# Side chain by side chain: a minibinder for a Pseudomonas DUF2591 protein

The target is a DUF2591 domain-containing protein from Pseudomonas.

Target sequence: MNRLVSVRTEELTGPALDWAINAIEGDQQPGTGQLQLFALPDAEQLITKYGVWVDVGHRHTWLADATKDPFNRQHGETRTIAVFRAVVFAKRGAAMKVPAELIQQ

Starting minibinder: MTEEERKELDRKEFMKDYHRQSAKLNSLIAELNAISEDDENFEDLLMQIMHTIVNIIEILDDYKEV

The predicted pose of the binder on its target:
Amino acid sequence: MNRLVSVRTEELTGPALDWAINAIEGDQQPGTGQLQLFALPDAEQLITKYGVWVDVGHRHTWLADATKDPFNRQHGETRTIAVFRAVVFAKRGAAMKVPAELIQQ
Amino acid sequence: MTEEERKELDRKEFMKDYHRQSAKLNSLIAELNAISEDDENFEDLLMQIMHTIVNIIEILDDYKEV
């Protein structure tokens, strides 16, 4: 049984964040043996698809928002991280359940 | 680096960030004033203005703690 743990969207990073994006984009459920993961969407594809607002804030932090509410905006060390978190927030909220094995390291 | 040099660097970075956001806000307000509220871009401009205002608030809040 894959153990799922709840992680705050603002803390998602690395494989857990990639997994979260693939889960969201794969909601149309690919057929057996073929995953939408063969091409992880880049940030520009998601920006266009979801109308994501993106900017650089102070102290070189990237900002993104896919909810049209500036208080829901996400930040990240890179443009991709901010955009991915913004999409996760818009589709799953402030926290998302992800496989526990993706959280460490 | 001396403490005085560190403080001046922080002040310069603050002023740079503030001026960039202030100029962006002024430009967005000018764009909003040039279109009607029925324009298809009206809500998008309002959203960009709101984000820029929040950016300015965060810059001011961070600087007053230093």

Every structure and outcome here is computed: mutants are judged by how a predicted interface scores, and nothing is measured in an assay.

## Mutant 1: positions 20 and 59

The starting design is our first reference, and it receives R to H at position 20 and I to H at position 59. Binder R20 forms a salt bridge with target D55 and a hydrogen bond to the target backbone at V56, while binder I59 rests against target H58.

Predicted binding is reduced. The mutant cannot be placed on the target with confidence, so its contacts are unknown, and neither mutation can be singled out.

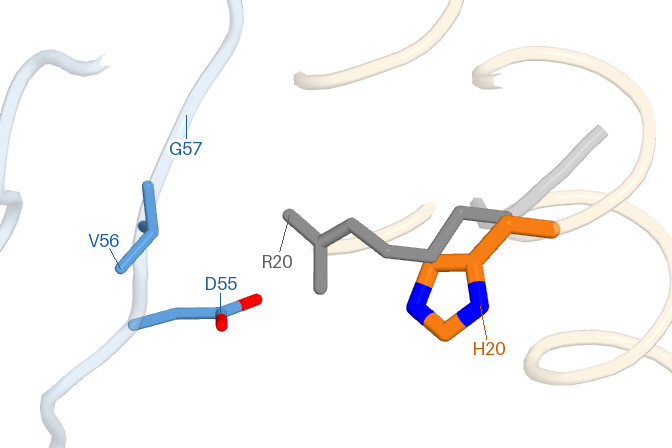
R to H at position 20, overlaid on the reference pose, with the old side chain gray, the new one orange and target D55, V56 and G57 blue. Throughout, dashed lines are the polar contacts of just the one model drawn; the text counts only contacts that most of the models share.

## Mutant 2: positions 9 and 47

This mutant pairs L to E at position 9 with M to L at position 47. Binder L9 has no stable contact with the target, whereas M47 lies against the target's K68 and P70.

Predicted binding is essentially unchanged, and the reference stays. E9 finds no partner, and L47 covers the same residues as methionine, suggesting that either hydrophobic side chain will do. Binder R20 loses its salt bridge and hydrogen bond at no evident net cost.

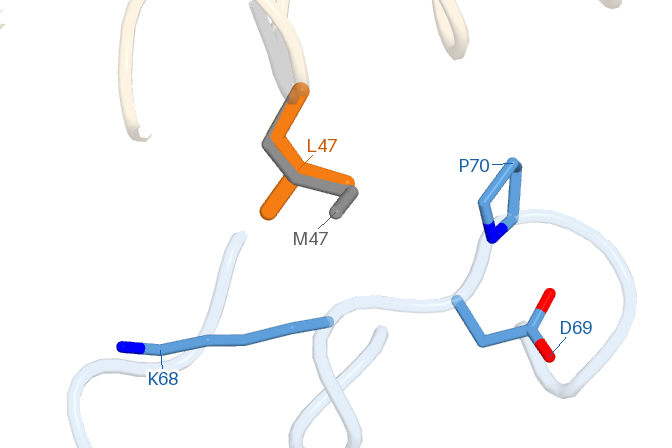
M to L at position 47, beside target K68, D69 and P70.

## Mutant 3: position 55

Binder N55, on the second helix, hydrogen-bonds to R73 in a target loop. The mutation is N to H at position 55.

It underperforms in silico and is dropped. No reliable pose emerges, so we can only guess that the ring is too bulky for this spot.

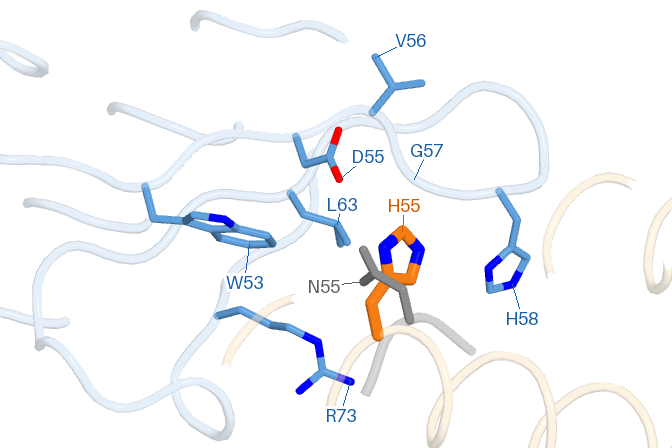
N to H at position 55, among target W53, D55, G57, H58 and R73.

## Mutant 4: positions 48 and 62

Next come Q to L at position 48 and D to S at position 62. Binder Q48 grazes target W53, and binder D62 leans on target H58 while pairing with target R59.

The predicted effect is about neutral, and neither mutation is kept. L48 still only brushes W53, and S62 gives up the salt bridge. Binder D10 and E13 now pair with R59, which may compensate. Binder H51 also loses its packing and side-chain hydrogen bond with target R73.

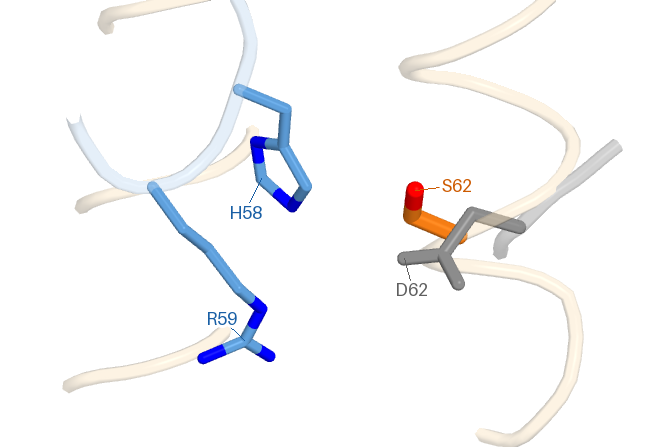
D to S at position 62, near target H58 and R59.

## Mutant 5: position 55

N to T at position 55 replaces the binder asparagine that hydrogen-bonds to target R73.

This mutant is far superior by the score and becomes the reference. T55 keeps the hydrogen bond, while binder E13 shifts from target H60 to R59. These contacts hardly explain so large a gain. Possibly the compact, branched threonine offers a polar group in a shape that fits better.

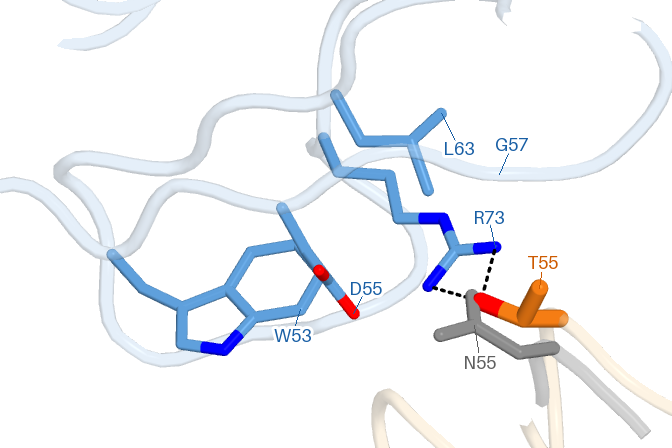
N to T at position 55, with target W53, D55, G57, L63 and R73.

## Mutant 6: position 51

Here the mutation is H to D at position 51. Binder H51 nestles among the target's W53, D65, P70 and R73, hydrogen-bonding to D65 and, through both side chain and backbone, to R73.

The predicted effect is strongly negative. D51 gains a salt bridge with R73 but leaves D65 and P70, and sits close to the target's like-charged D55. Repulsion and lost packing probably outweigh the new ion pair.

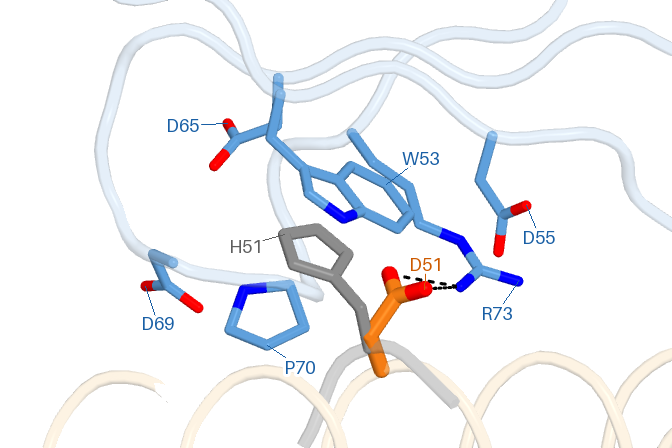
H to D at position 51, amid target W53, D55, D65, P70 and R73.

## Mutant 7: position 51

H to Y at position 51 puts a larger ring in place of the histidine linking target D65 and R73.

The change is computed to be unfavorable, so histidine stays. Y51 retains target W53, P70 and the bond to D65, but loses R73, as does binder T55. Tyrosine seems to reproduce only part of histidine's role.

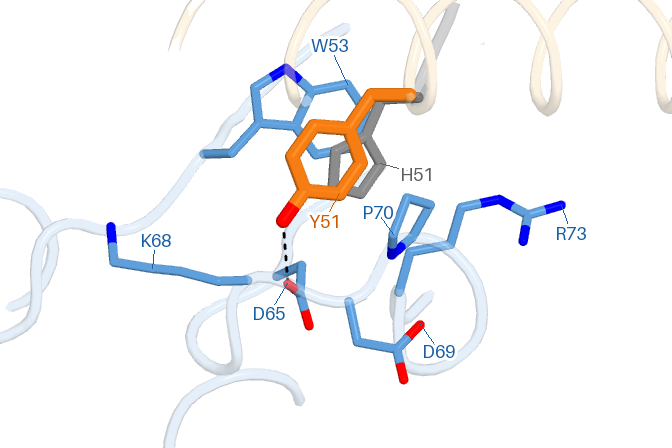
H to Y at position 51, with target W53, D65, P70 and R73.

## Mutant 8: positions 13 and 59

Two aromatic rings arrive together: E to F at position 13 and I to F at position 59. Binder E13 forms a salt bridge with target R59, and binder I59 touches target H58.

Predicted binding is sharply reduced. F13 makes no lasting contact, F59 lies against target G57 and H58, and binder D62 also loses its salt bridge to target R59. Depriving that arginine of two acidic partners is a plausible cause, though the mutations' effects cannot be separated.

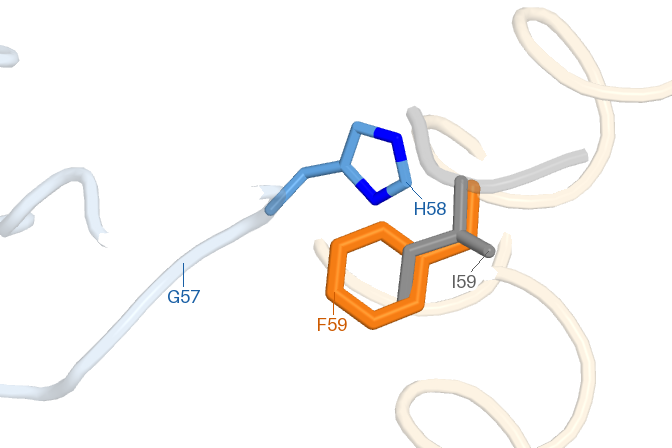
I to F at position 59, next to target G57 and H58.

## Mutant 9: position 16

K to L at position 16 alters a residue on the binder's first helix that has no consistent target contact.

The mutant is inferior by the score and is set aside. L16 does not engage the target either, so the contacts leave this result unexplained.

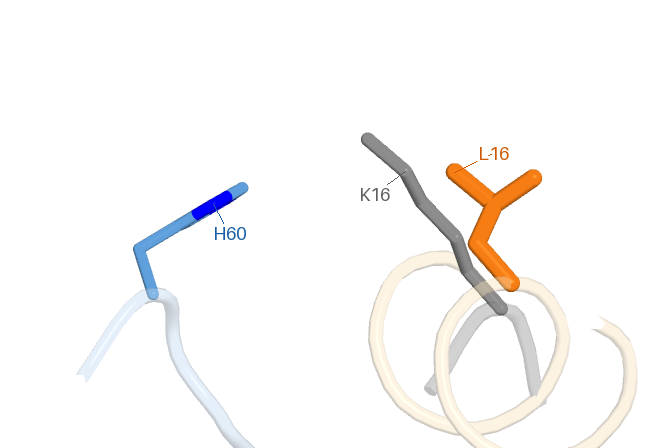
K to L at position 16, shown with target H60.

## Mutant 10: positions 47 and 54

M to L at position 47 returns, now with V to L at position 54. Binder M47 sits against target K68 and P70, and binder V54 against target R73.

The pair outperforms the reference in silico, and both mutations carry forward. L47 keeps methionine's contacts, while L54 reaches the target's helical P70 and F71. A longer aliphatic side chain plausibly covers that hydrophobic patch better. This fits the neutral showing of L47 in mutant 2, although L54 is not tested alone.

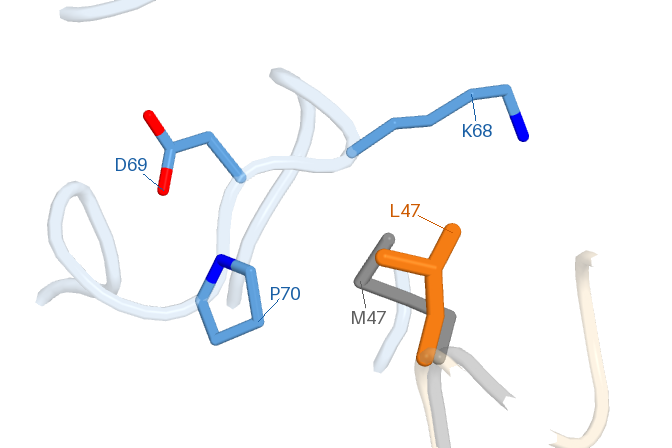
M to L at position 47, alongside target K68, D69 and P70.

## Mutant 11: positions 47 and 55

This mutant combines L to W at position 47 with T to F at position 55. Binder L47 contacts target K68 and P70, and binder T55 hydrogen-bonds to target R73.

It underperforms badly in silico, and no trustworthy pose is found. Phenylalanine lacks threonine's hydroxyl and, like histidine earlier, may crowd position 55, but the tryptophan could also be responsible.

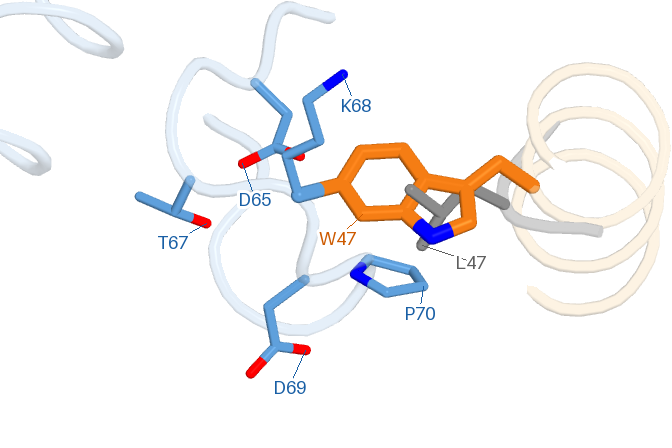
L to W at position 47, near target D65, K68 and P70.

## Mutant 12: positions 55 and 58

T to N at position 55 restores the starting residue, and E to D at position 58 shortens an acid. Binder T55 and E58 both engage target R73, and E58 also hydrogen-bonds to target H75.

The combination is computed to be highly unfavorable. Both new residues still reach R73, but the H75 bond disappears. Given mutant 5, losing threonine likely accounts for much of the drop, and the shorter acid may add to it.

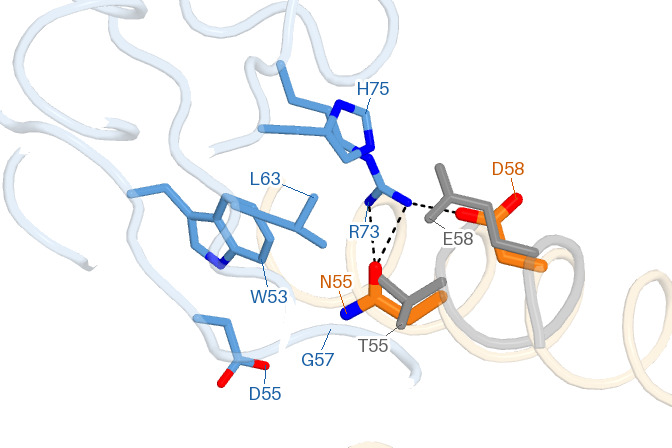
T to N at position 55 and E to D at position 58, with target W53, D55, R73 and H75.

## Mutant 13: position 21

Binder Q21 hydrogen-bonds to the backbone of V56, in a target strand. The mutation is Q to F at position 21.

The predicted effect is negative, and the reference holds. F21 settles against target G57 and H58 but cannot make glutamine's bond. Hydrogen bonds from binder D17 to target H58 and from binder H51 to target D65 also vanish. The new packing apparently does not repay these losses.

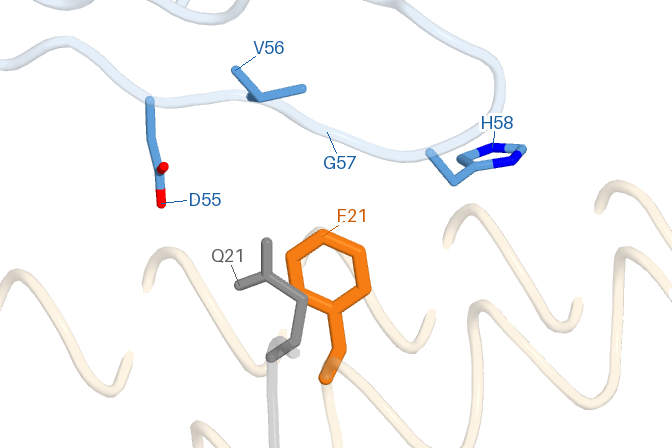
Q to F at position 21, beside target D55, V56, G57 and H58.

## Mutant 14: position 51

H to L at position 51 introduces an aliphatic side chain where histidine touches target W53 and P70 and bonds to target D65 and R73.

By the score, the result is far inferior. L51 keeps much of the packing and the backbone bond to R73, but loses D65 and both side-chain hydrogen bonds. Hydrophobic contact alone appears insufficient in this partly charged site.

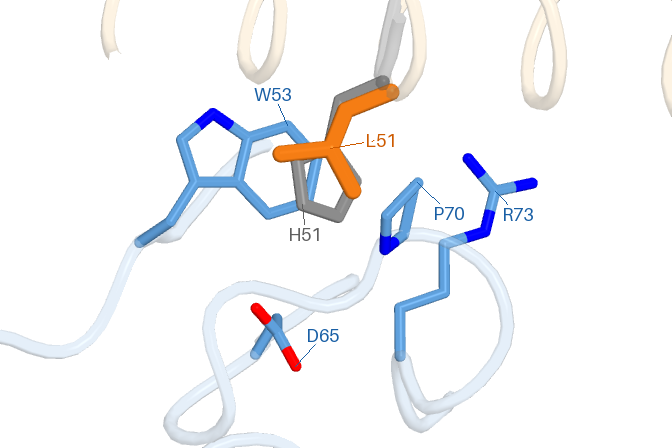
H to L at position 51, among target W53, D65, P70 and R73.

## Mutant 15: positions 14 and 21

F to I at position 14 accompanies Q to F at position 21. Binder F14 only skims target H58, while binder Q21 bonds to the target backbone at V56.

Predicted binding is improved, making this the new reference. I14 packs against target H58 and R59, and binder F21 and T55 both meet target G57. The gain comes despite binder E13 releasing R59 and binder H51 losing its bond to target D65. Since F21 alone is unfavorable, I14 makes the difference here, perhaps because a smaller side chain lets the first helix seat better.

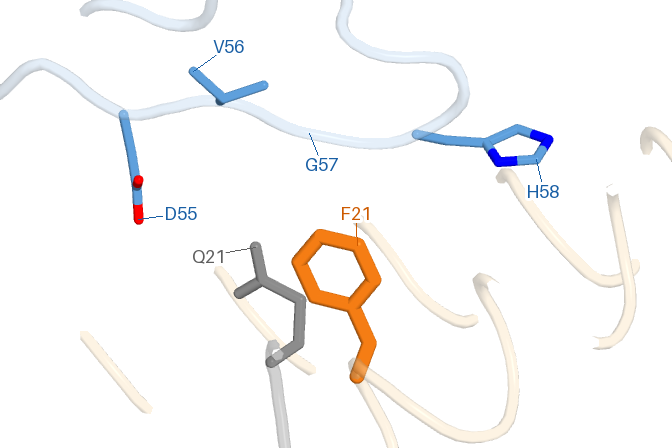
Q to F at position 21, with target D55, V56, G57 and H58.

## Mutant 16: positions 17 and 51

The mutations are D to K at position 17 and H to W at position 51. Binder D17 hydrogen-bonds to target H58 and the backbone of target R59. Binder H51 touches target W53 and P70 and bonds to target R73.

The predicted effect is large and negative. K17 bonds to the backbone of H58, and W51 spreads over a wider surface, hydrogen-bonding to target D55. However, binder D10, I14 and F21 lose their respective contacts with target R59, H58 and G57. Tryptophan's bulk, a positive charge near R59, or both may unsettle the first helix.

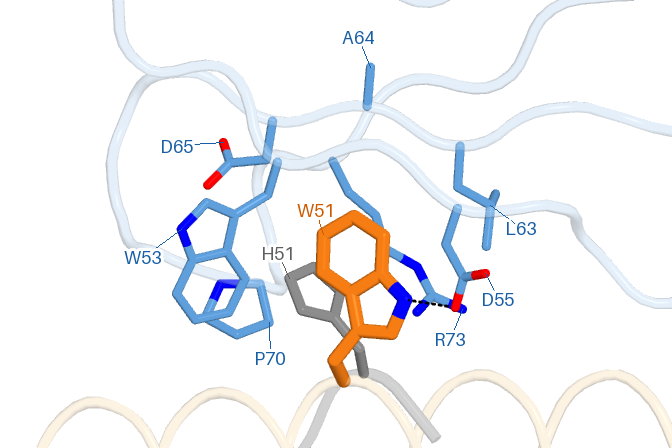
H to W at position 51, surrounded by target W53, D55, L63, D65, P70 and R73.

## What this target wants from a binder

The best design is mutant 15, far superior to the start by the score and with a confidently predicted interface. Its new residues are I14, F21, L47, L54 and T55.

Final sequence: MTEEERKELDRKEIMKDYHRFSAKLNSLIAELNAISEDDENFEDLLLQIMHTILTIIEILDDYKEV

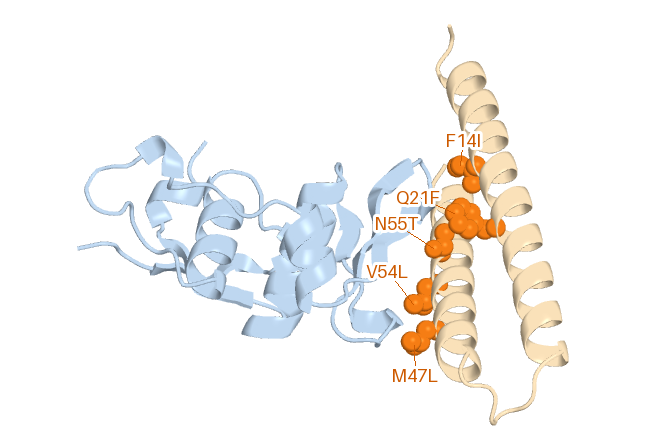
The final complex, with the target pale blue, the binder pale orange and side chains that differ from the start as orange spheres.

The predictions favor a polar cluster on the binder's second helix around target R73: histidine at 51, a compact threonine at 55 and glutamate at 58, which also reaches target H75. Beside it, they favor medium-sized hydrophobic residues, with binder L47, M50 and L54 covering target P70 and its neighbors.

Around target G57, H58 and R59, the preferred model mixes packing from binder I14, F21 and I59 with acids at binder positions 10, 17 and 62. F21 is supported only in the company of I14.

The predictions argue against replacing binder H51, putting a ring or asparagine at binder position 55, or stripping target R59 of acidic partners. Touching more of the target is not enough: mutants that add packing can still underperform in silico when they disturb the contacts around them.